# Swaps in a nanobody against a Cupriavidus surface protein

The target, an RT0821/Lpp0805 family surface protein from Cupriavidus: MNKAEKDELLRAINTLLDNGKDRTAAPWNYPAKGSRKEIKGTLTPLKTKTDQGQSCRQLNVRLQRAQQSGNWTGWFCKQSDGRWLSRSVSRD

The starting binder, a nanobody of 118 residues: EVQLVESGGGLVQPGGSLRLSCTASGMLLFVNAMGWYRQAPGNQRELAATISTSGSTKYADSVKGRFTISRDKNTVYLQMNSLKPEDTAVYYCHLLQGTPVFKRYDYWGQGTQVTVSS

Here is the predicted structure of the unmutated complex.
């Protein structure tokens, strides 16, 4: 993914993690531009917990571009400036 | 743009201890793991310790029981105890960023020298 695609995805993730319910999938798509094909995706918050004093949410991300597809699951934690950024969390 | 800033290296006598730190900043997206690799002169870079996004840890056999990786948010630490001359190496902070559809990315710090010598 290029910078513009990552920026738009991170904006969508931040909005979803602020407002979305756990286990409720939300679509996300990025249109084709020039030689770069469309990205289709689904973003699903899974769990919510506090880790080291930050609100953290586990997010599943499923993306597809052309015949390539992938699945990522990991944690995002809300920073003091309000942004959600990915990091590791403590084991349960 | 992910940036990794390391500190804590130096010269220590055998049996001594050092604590390395590394802070990750920038666009932290899809972080899969953070950890430490090391490279002695003439050798390939090898894993020392890693911590996964879920908090699971993994250590190289040569450092088990002596090194401990820990985390405070986006900062990872490597506590190195009972240091041996064989631990002499440049230690690199590592961050593994996965993308669900595309290539994963390995980010590396600048490296910090650890020298264990009498």
């Amino acid at each position: 993914m290029n910078k513009a695609e990552k920026d738009e995805l991170l904006r969508a993730i931040n909005t979803l993690l602020d407002n979305g319910k756990d286990r409720t999938a939300a679509p996300w798509n990025y249109p084709a531009k020039g030689s770069r094909k469309e990205i289709k995706g689904t973003l699903t918050p899974l769990k919510t917990k506090t880790d080291q004093g930050q609100s953290c949410r586990q997010l599943n991300v499923r993306l597809q571009r052309a015949q390539q597809s992938g699945n990522w699951t990991g944690w995002f934690c809300k920073q003091s400036d309000g942004r959600w950024l990915s990091r590791s969390v403590s084991r349960d | 743009e992910v940036q990794l800033v390391e500190s804590g290296g130096g010269l220590v006598q055998p049996g001594g201890s050092l604590r390395l730190s590394c802070t990750a900043s920038g666009m932290l997206l899809f972080v899969n793991a953070m950890g430490w690799y090391r490279q002695a002169p003439g050798n390939q870079r090898e894993l020392a310790a890693t911590i996964s996004t879920s908090g699971s840890t993994k250590y190289a056999d040569s450092v088990k029981g002596r090194f401990t990786i820990s985390r405070d948010k986006n900062t990872v630490y490597l506590q190195m105890n009972s240091l041996k001359p064989e631990d002499t190496a440049v230690y690199y902070c590592h961050l593994l960023q996965g993308t669900p559809v595309f290539k994963r990315y390995d980010y590396w710090g600048q490296g910090t020298q650890v020298t264990v010598s009498s």

The site spans several target strands, a neighboring helix and a loop running from R87 to R91. At the start, the binder's CDR1 lies against target W72, F76 and S86, CDR2 follows the loop, and CDR3 covers target V61, L63 and S69. Binder framework residues R71 and K73 reach target Q52. Numbering is sequential along each chain and follows no antibody scheme.

All structures and outcomes here are computed rather than measured, with each effect read from how the predicted interfaces score against one another. Each mutant is compared with the parent sequence, meaning the best design up to that point.

## L28P and Y105L

What happens with L28P in CDR1 and Y105L in CDR3? The pair is predicted to be very harmful. In the parent, binder L28 forms a backbone hydrogen bond with target S86, while binder Y105 only grazes target M1 and K6. The mutant cannot be placed reliably, so its contacts are unknown. Proline lacks an amide hydrogen and restricts the backbone, which could disrupt the pairing with S86, though neither swap is tested alone.

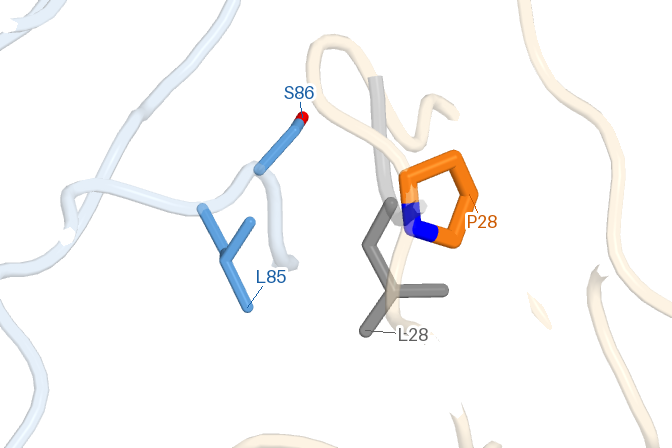
Binder L28P is overlaid on the parent's pose near target L85 and S86, with the old side chain gray, the new one orange and target residues blue. Dashes in these pictures mark polar contacts in a single prediction; the discussion ignores those that don't recur across predictions.

## L29E and S54V

How do L29E in CDR1 and S54V in CDR2 fare? By the score, this mutant is far inferior. Binder L29 rests against target K6 and F76, whereas glutamate only skims target L10 and S86. Binder position 54 makes slight contact with either side chain. The nanobody shifts, losing hydrogen bonds to target S86, W72 and S88. A charge may be poorly tolerated beside this largely nonpolar patch, but the valine could contribute too.

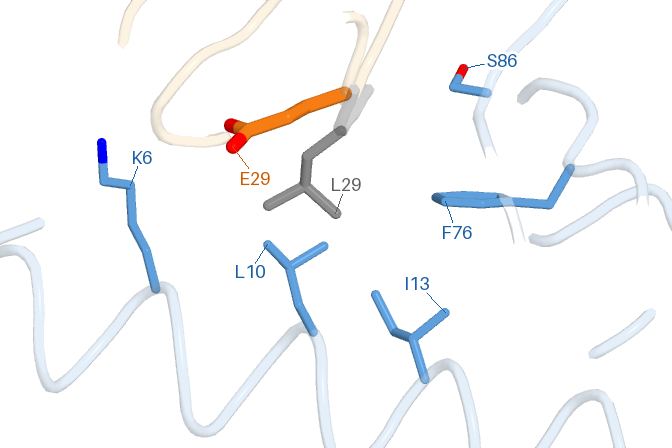
Binder L29E is shown with target K6, L10, I13, F76 and S86.

## S52R and S56F

What follows from S52R and S56F, both in CDR2? They are predicted to be strongly deleterious. The backbone of binder S52 originally hydrogen-bonds to target S88, and binder S56 brushes target R91. No dependable arrangement emerges for the mutant. Replacing small serines with bulky residues may crowd a loop that needs to approach the target closely.

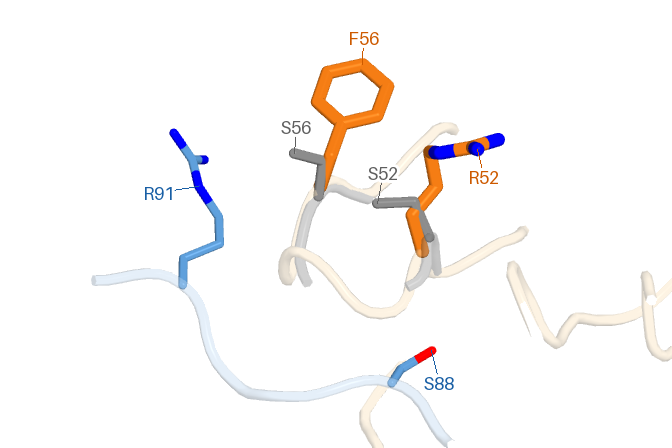
Binder S52R and S56F are superimposed on the parent's pose beside target S88 and R91.

## L29Q and S54T

Do L29Q and S54T help or hurt? The prediction is that they are harmful. Glutamine at binder position 29 leans on target L10 in place of K6 and F76. Binder T54 gains a backbone hydrogen bond with target R91, and binder F30 picks up target L10. Added contacts therefore do not guarantee a better design. The lost contact with F76 may outweigh them, although the swaps cannot be separated.

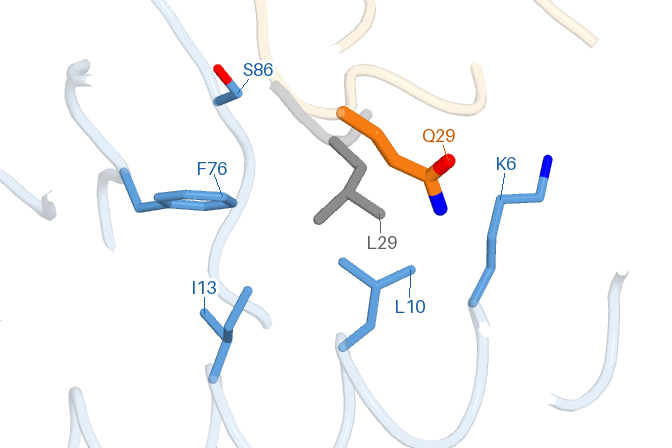
Binder L29Q appears among target K6, L10, I13, F76 and S86.

## G26A and L28E

What do G26A and L28E do to CDR1? The result is much inferior by the score. In the parent, binder G26 lightly touches target L85, and binder L28 pairs with the backbone of target S86. The mutant's position is too uncertain to read contacts from. Glutamate can still make backbone hydrogen bonds, so its charge or the loss of glycine's flexibility might be responsible.

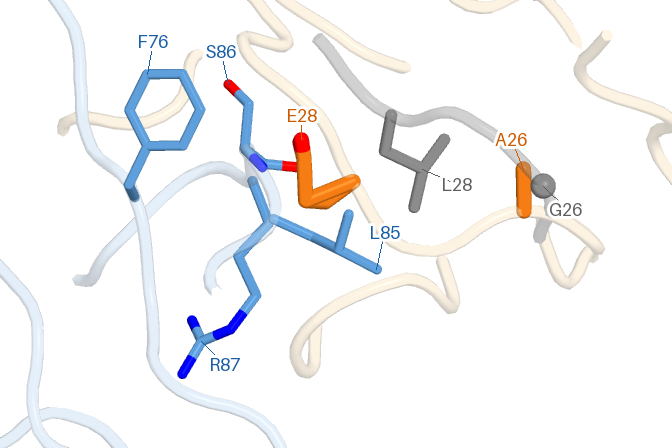
Binder L28E and G26A are laid over the parent's pose near target F76, L85, S86 and R87.

## F30D and P100G

How does the design respond to F30D in CDR1 with P100G in CDR3? This combination is predicted to be severely harmful. Binder F30 nestles against target L9, V61 and W72, and binder P100 against target V61, L63 and W72, so together they cover a hydrophobic patch. The mutant has no reliable placement. Aspartate would bring charge to that patch and glycine would uncover part of it, and either could explain the result.

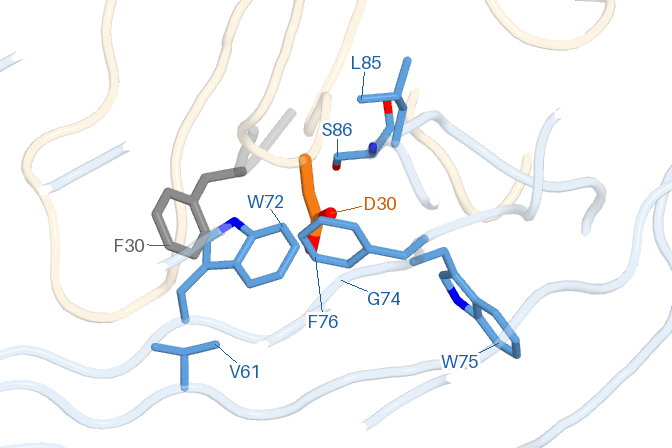
Binder F30D is overlaid on the parent's pose among target residues including V61, W72, F76 and S86.

## F30W and V31S

What about F30W together with its CDR1 neighbor V31S? These swaps are predicted to be highly deleterious. In the parent, binder F30 occupies the hydrophobic patch, while binder V31 lies against target S86 and hydrogen-bonds to it through the backbone. The mutant yields no trustworthy complex. Tryptophan may be too large for the space, or serine may give up useful packing.

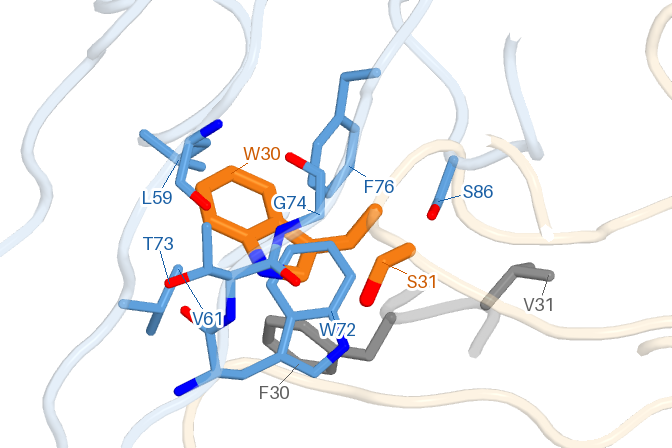
Binder F30W and V31S are placed on the parent's pose near target residues including V61, W72, F76 and S86.

## V101S

What does V101S in CDR3 do alone? It leaves the design far inferior by the score. Binder V101 sits against target Q68 and S69, and with serine the nanobody cannot be positioned with confidence. In this parent, the branched valine may support the shape or packing of CDR3.

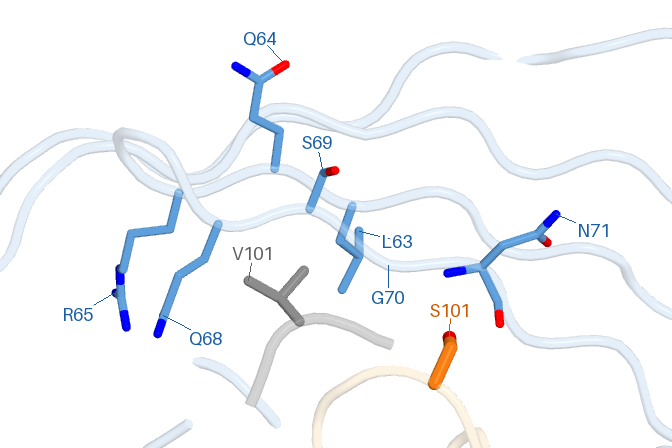
Binder V101S is superimposed on the parent's pose near target residues including L63, Q68 and S69.

## T53Q

How does T53Q in CDR2 compare with the parent sequence? The swap is predicted to be very harmful. Binder T53 pairs its backbone with that of target V89. Glutamine instead contacts target G74 and S88, hydrogen-bonding to the S88 backbone. Framework hydrogen bonds to target S88 and Q52 appear, but binder S52 and G55 lose their backbone bonds to the target loop, and binder R71 loses a salt bridge with target D51. The longer side chain seems to pull CDR2 out of alignment with that loop.

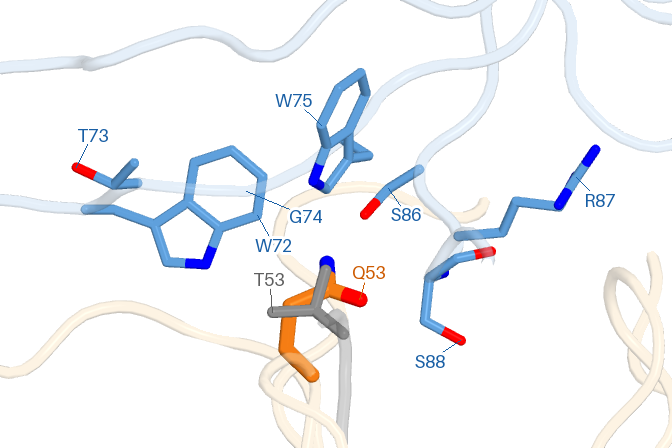
Binder T53Q is shown with target W72 through W75 and S86 through S88.

## M34E

What comes of M34E in CDR1? It is predicted to be beneficial, and this mutant replaces the starting design as the parent sequence. Binder M34 has no consistent target contact, whereas glutamate hydrogen-bonds to both the backbone and the side chain of target S88. A carboxylate suits such a spot because it can accept hydrogen bonds from an amide and a hydroxyl.

Nearby, binder L28 settles against target L85, binder V31 against target R87, and binder R71 gains a hydrogen bond to S88. These gains apparently outweigh the loss of the bond from binder S52 to S88, and of the contacts that binder K73 and N74 make with R87.

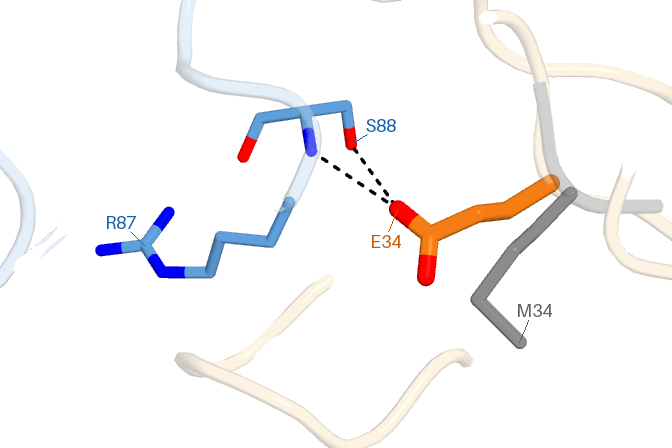
Binder M34E is shown beside target R87 and S88.

## E34Q

What changes when E34Q turns that acid into an amide? The mutant is inferior by the score, so E34 stays. Glutamine merely grazes target S88, without glutamate's hydrogen bonds. Binder S52 regains its bond to S88 and binder T53 gains one to target W75, but binder L28 leaves target L85 and binder R71 loses its new bond to S88. Since glutamine and glutamate are similar in size, the carboxylate itself probably matters.

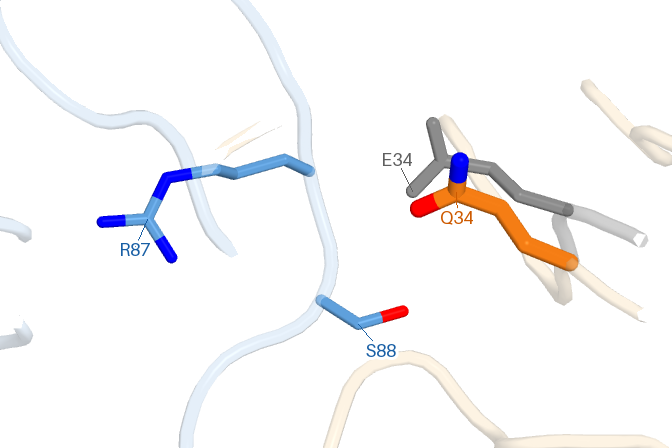
Binder E34Q is drawn next to target R87 and S88.

## V31Y and Y105F

Where do V31Y in CDR1 and Y105F in CDR3 lead? Together they are predicted to be strongly deleterious. Binder V31 now fits against target S86 and R87, while binder Y105 has only glancing contact with target M1 and K6. The mutant's placement is unreliable. A tyrosine ring crowding position 31 is a plausible cause, though an effect of Y105F cannot be excluded.

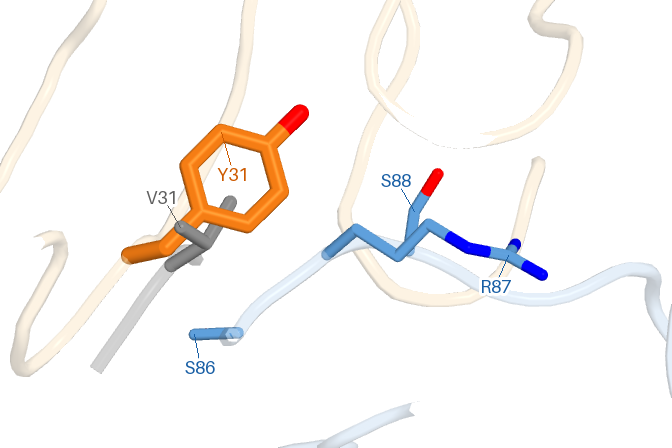
Binder V31Y is shown with target S86, R87 and S88.

## S54G and F102G

What is the effect of S54G in CDR2 and F102G in CDR3? The score marks the pair as far inferior. Binder position 54 loses its already faint contacts. Binder F102 lies against target M1, I39 and R65, whereas glycine only brushes M1 and Q68. CDR3 finds other contacts at target M1 and K6, but binder F30 and V31 lose backbone hydrogen bonds to target W72 and S86, respectively. Removing the ring and loosening both loops may unsettle CDR1 as well.

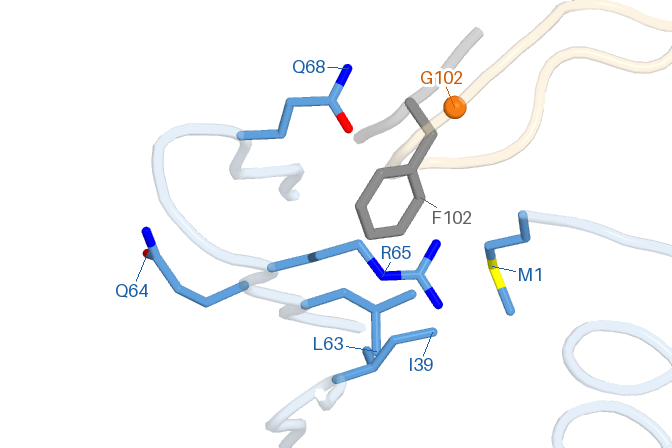
Binder F102G appears with target M1, I39, L63, Q64, R65 and Q68.

## L29A and V101S

How does L29A in CDR1 combine with V101S in CDR3? The pair is predicted to be helpful, and both swaps join E34 in the parent sequence. Binder L29 contacts target K6, L10 and F76, while alanine keeps only F76. Binder M27 and F30 now reach target L10, and F30 also gains target I13 while leaving V61. The smaller residue may let its neighbors move closer to the helix.

Binder S101 gives up valine's contacts with target L63 and S69 and makes no lasting ones. V101S alone is predicted to be very harmful in the starting design, so its effect seems to depend on, or be offset by, A29, E34 or both. The contacts do not settle which.

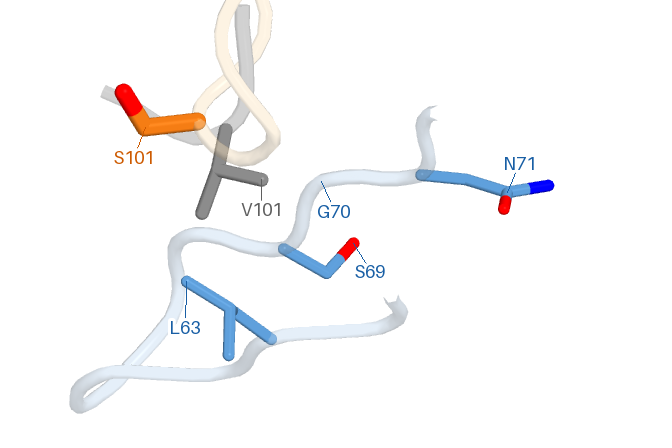
Binder V101S is shown with target L63, S69, G70 and N71.

## A29L and G98S

What if A29L restores leucine while G98S alters CDR3? This is predicted to be deleterious, so the parent sequence stands. Binder L29 rests on target L10 instead of alanine's partner F76, and binder F30 loses L10. Binder position 98 skims target W72 either way, while binder F102 loses target S69. Leucine may compete with F30 for the helix, although G98S could share the responsibility.

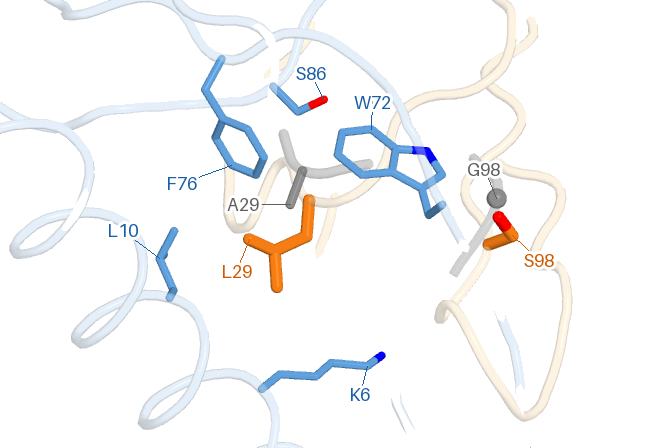
Binder A29L and G98S are drawn with target K6, L10, W72, F76 and S86.

## F30I and F102W

How do F30I in CDR1 and F102W in CDR3 perform? By the score they are greatly inferior. In the parent, binder F30 is surrounded by target L9, L10, I13, W72 and F76, and binder F102 lies over target S69 and G70. No reliable complex is predicted for the mutant. Both swaps remain hydrophobic, which suggests that shape matters at one or both positions.

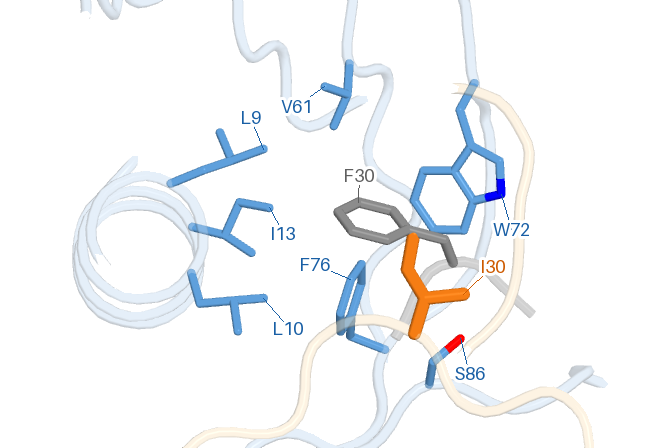
Binder F30I is shown among target L9, L10, I13, V61, W72, F76 and S86.

## The design with L29A, M34E and V101S

The best design overall carries L29A, M34E and V101S. It is far superior to the start by the score, and its interface is predicted with confidence.

Its sequence: EVQLVESGGGLVQPGGSLRLSCTASGMLAFVNAEGWYRQAPGNQRELAATISTSGSTKYADSVKGRFTISRDKNTVYLQMNSLKPEDTAVYYCHLLQGTPSFKRYDYWGQGTQVTVSS

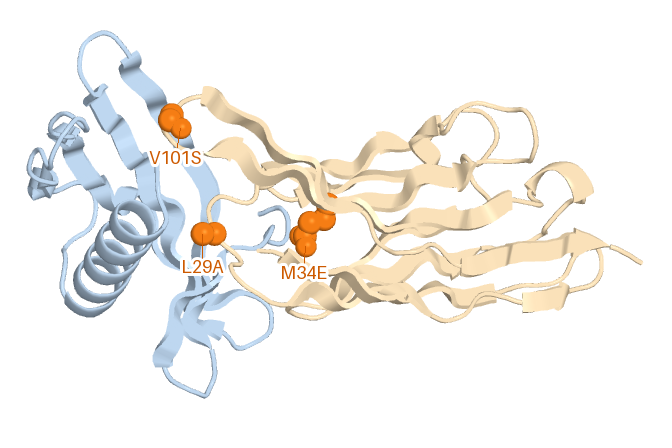
The whole final complex shows the target in pale blue and the binder in pale orange, with the side chains changed by L29A, M34E and V101S as orange spheres.

## What this target wants from a binder

The predictions favor an interface centered on CDR1. Binder F30 fills the hydrophobic space between the target helix and W72 and F76, with binder P100 covering the adjacent V61 and L63. Binder L28 and V31 hold target S86 through backbone hydrogen bonds, binder T53 and G55 pair with target V89, and framework R71 and K73 engage target Q52.

Single swaps support glutamate at binder position 34, facing target S88, and compact threonine over glutamine at 53. Paired swaps suggest, less firmly, a small nonpolar residue at 29, valine at 31, and phenylalanine at 30 and 102. Serine at 101 is supported only alongside A29 and E34.

The predictions disfavor designs with proline at binder position 28, acidic residues at 28 through 30, added bulk at 31 or in CDR2, or glycine in place of the rings at 100 and 102. Most of these warnings come from paired swaps, so they apply most securely to the combinations tested.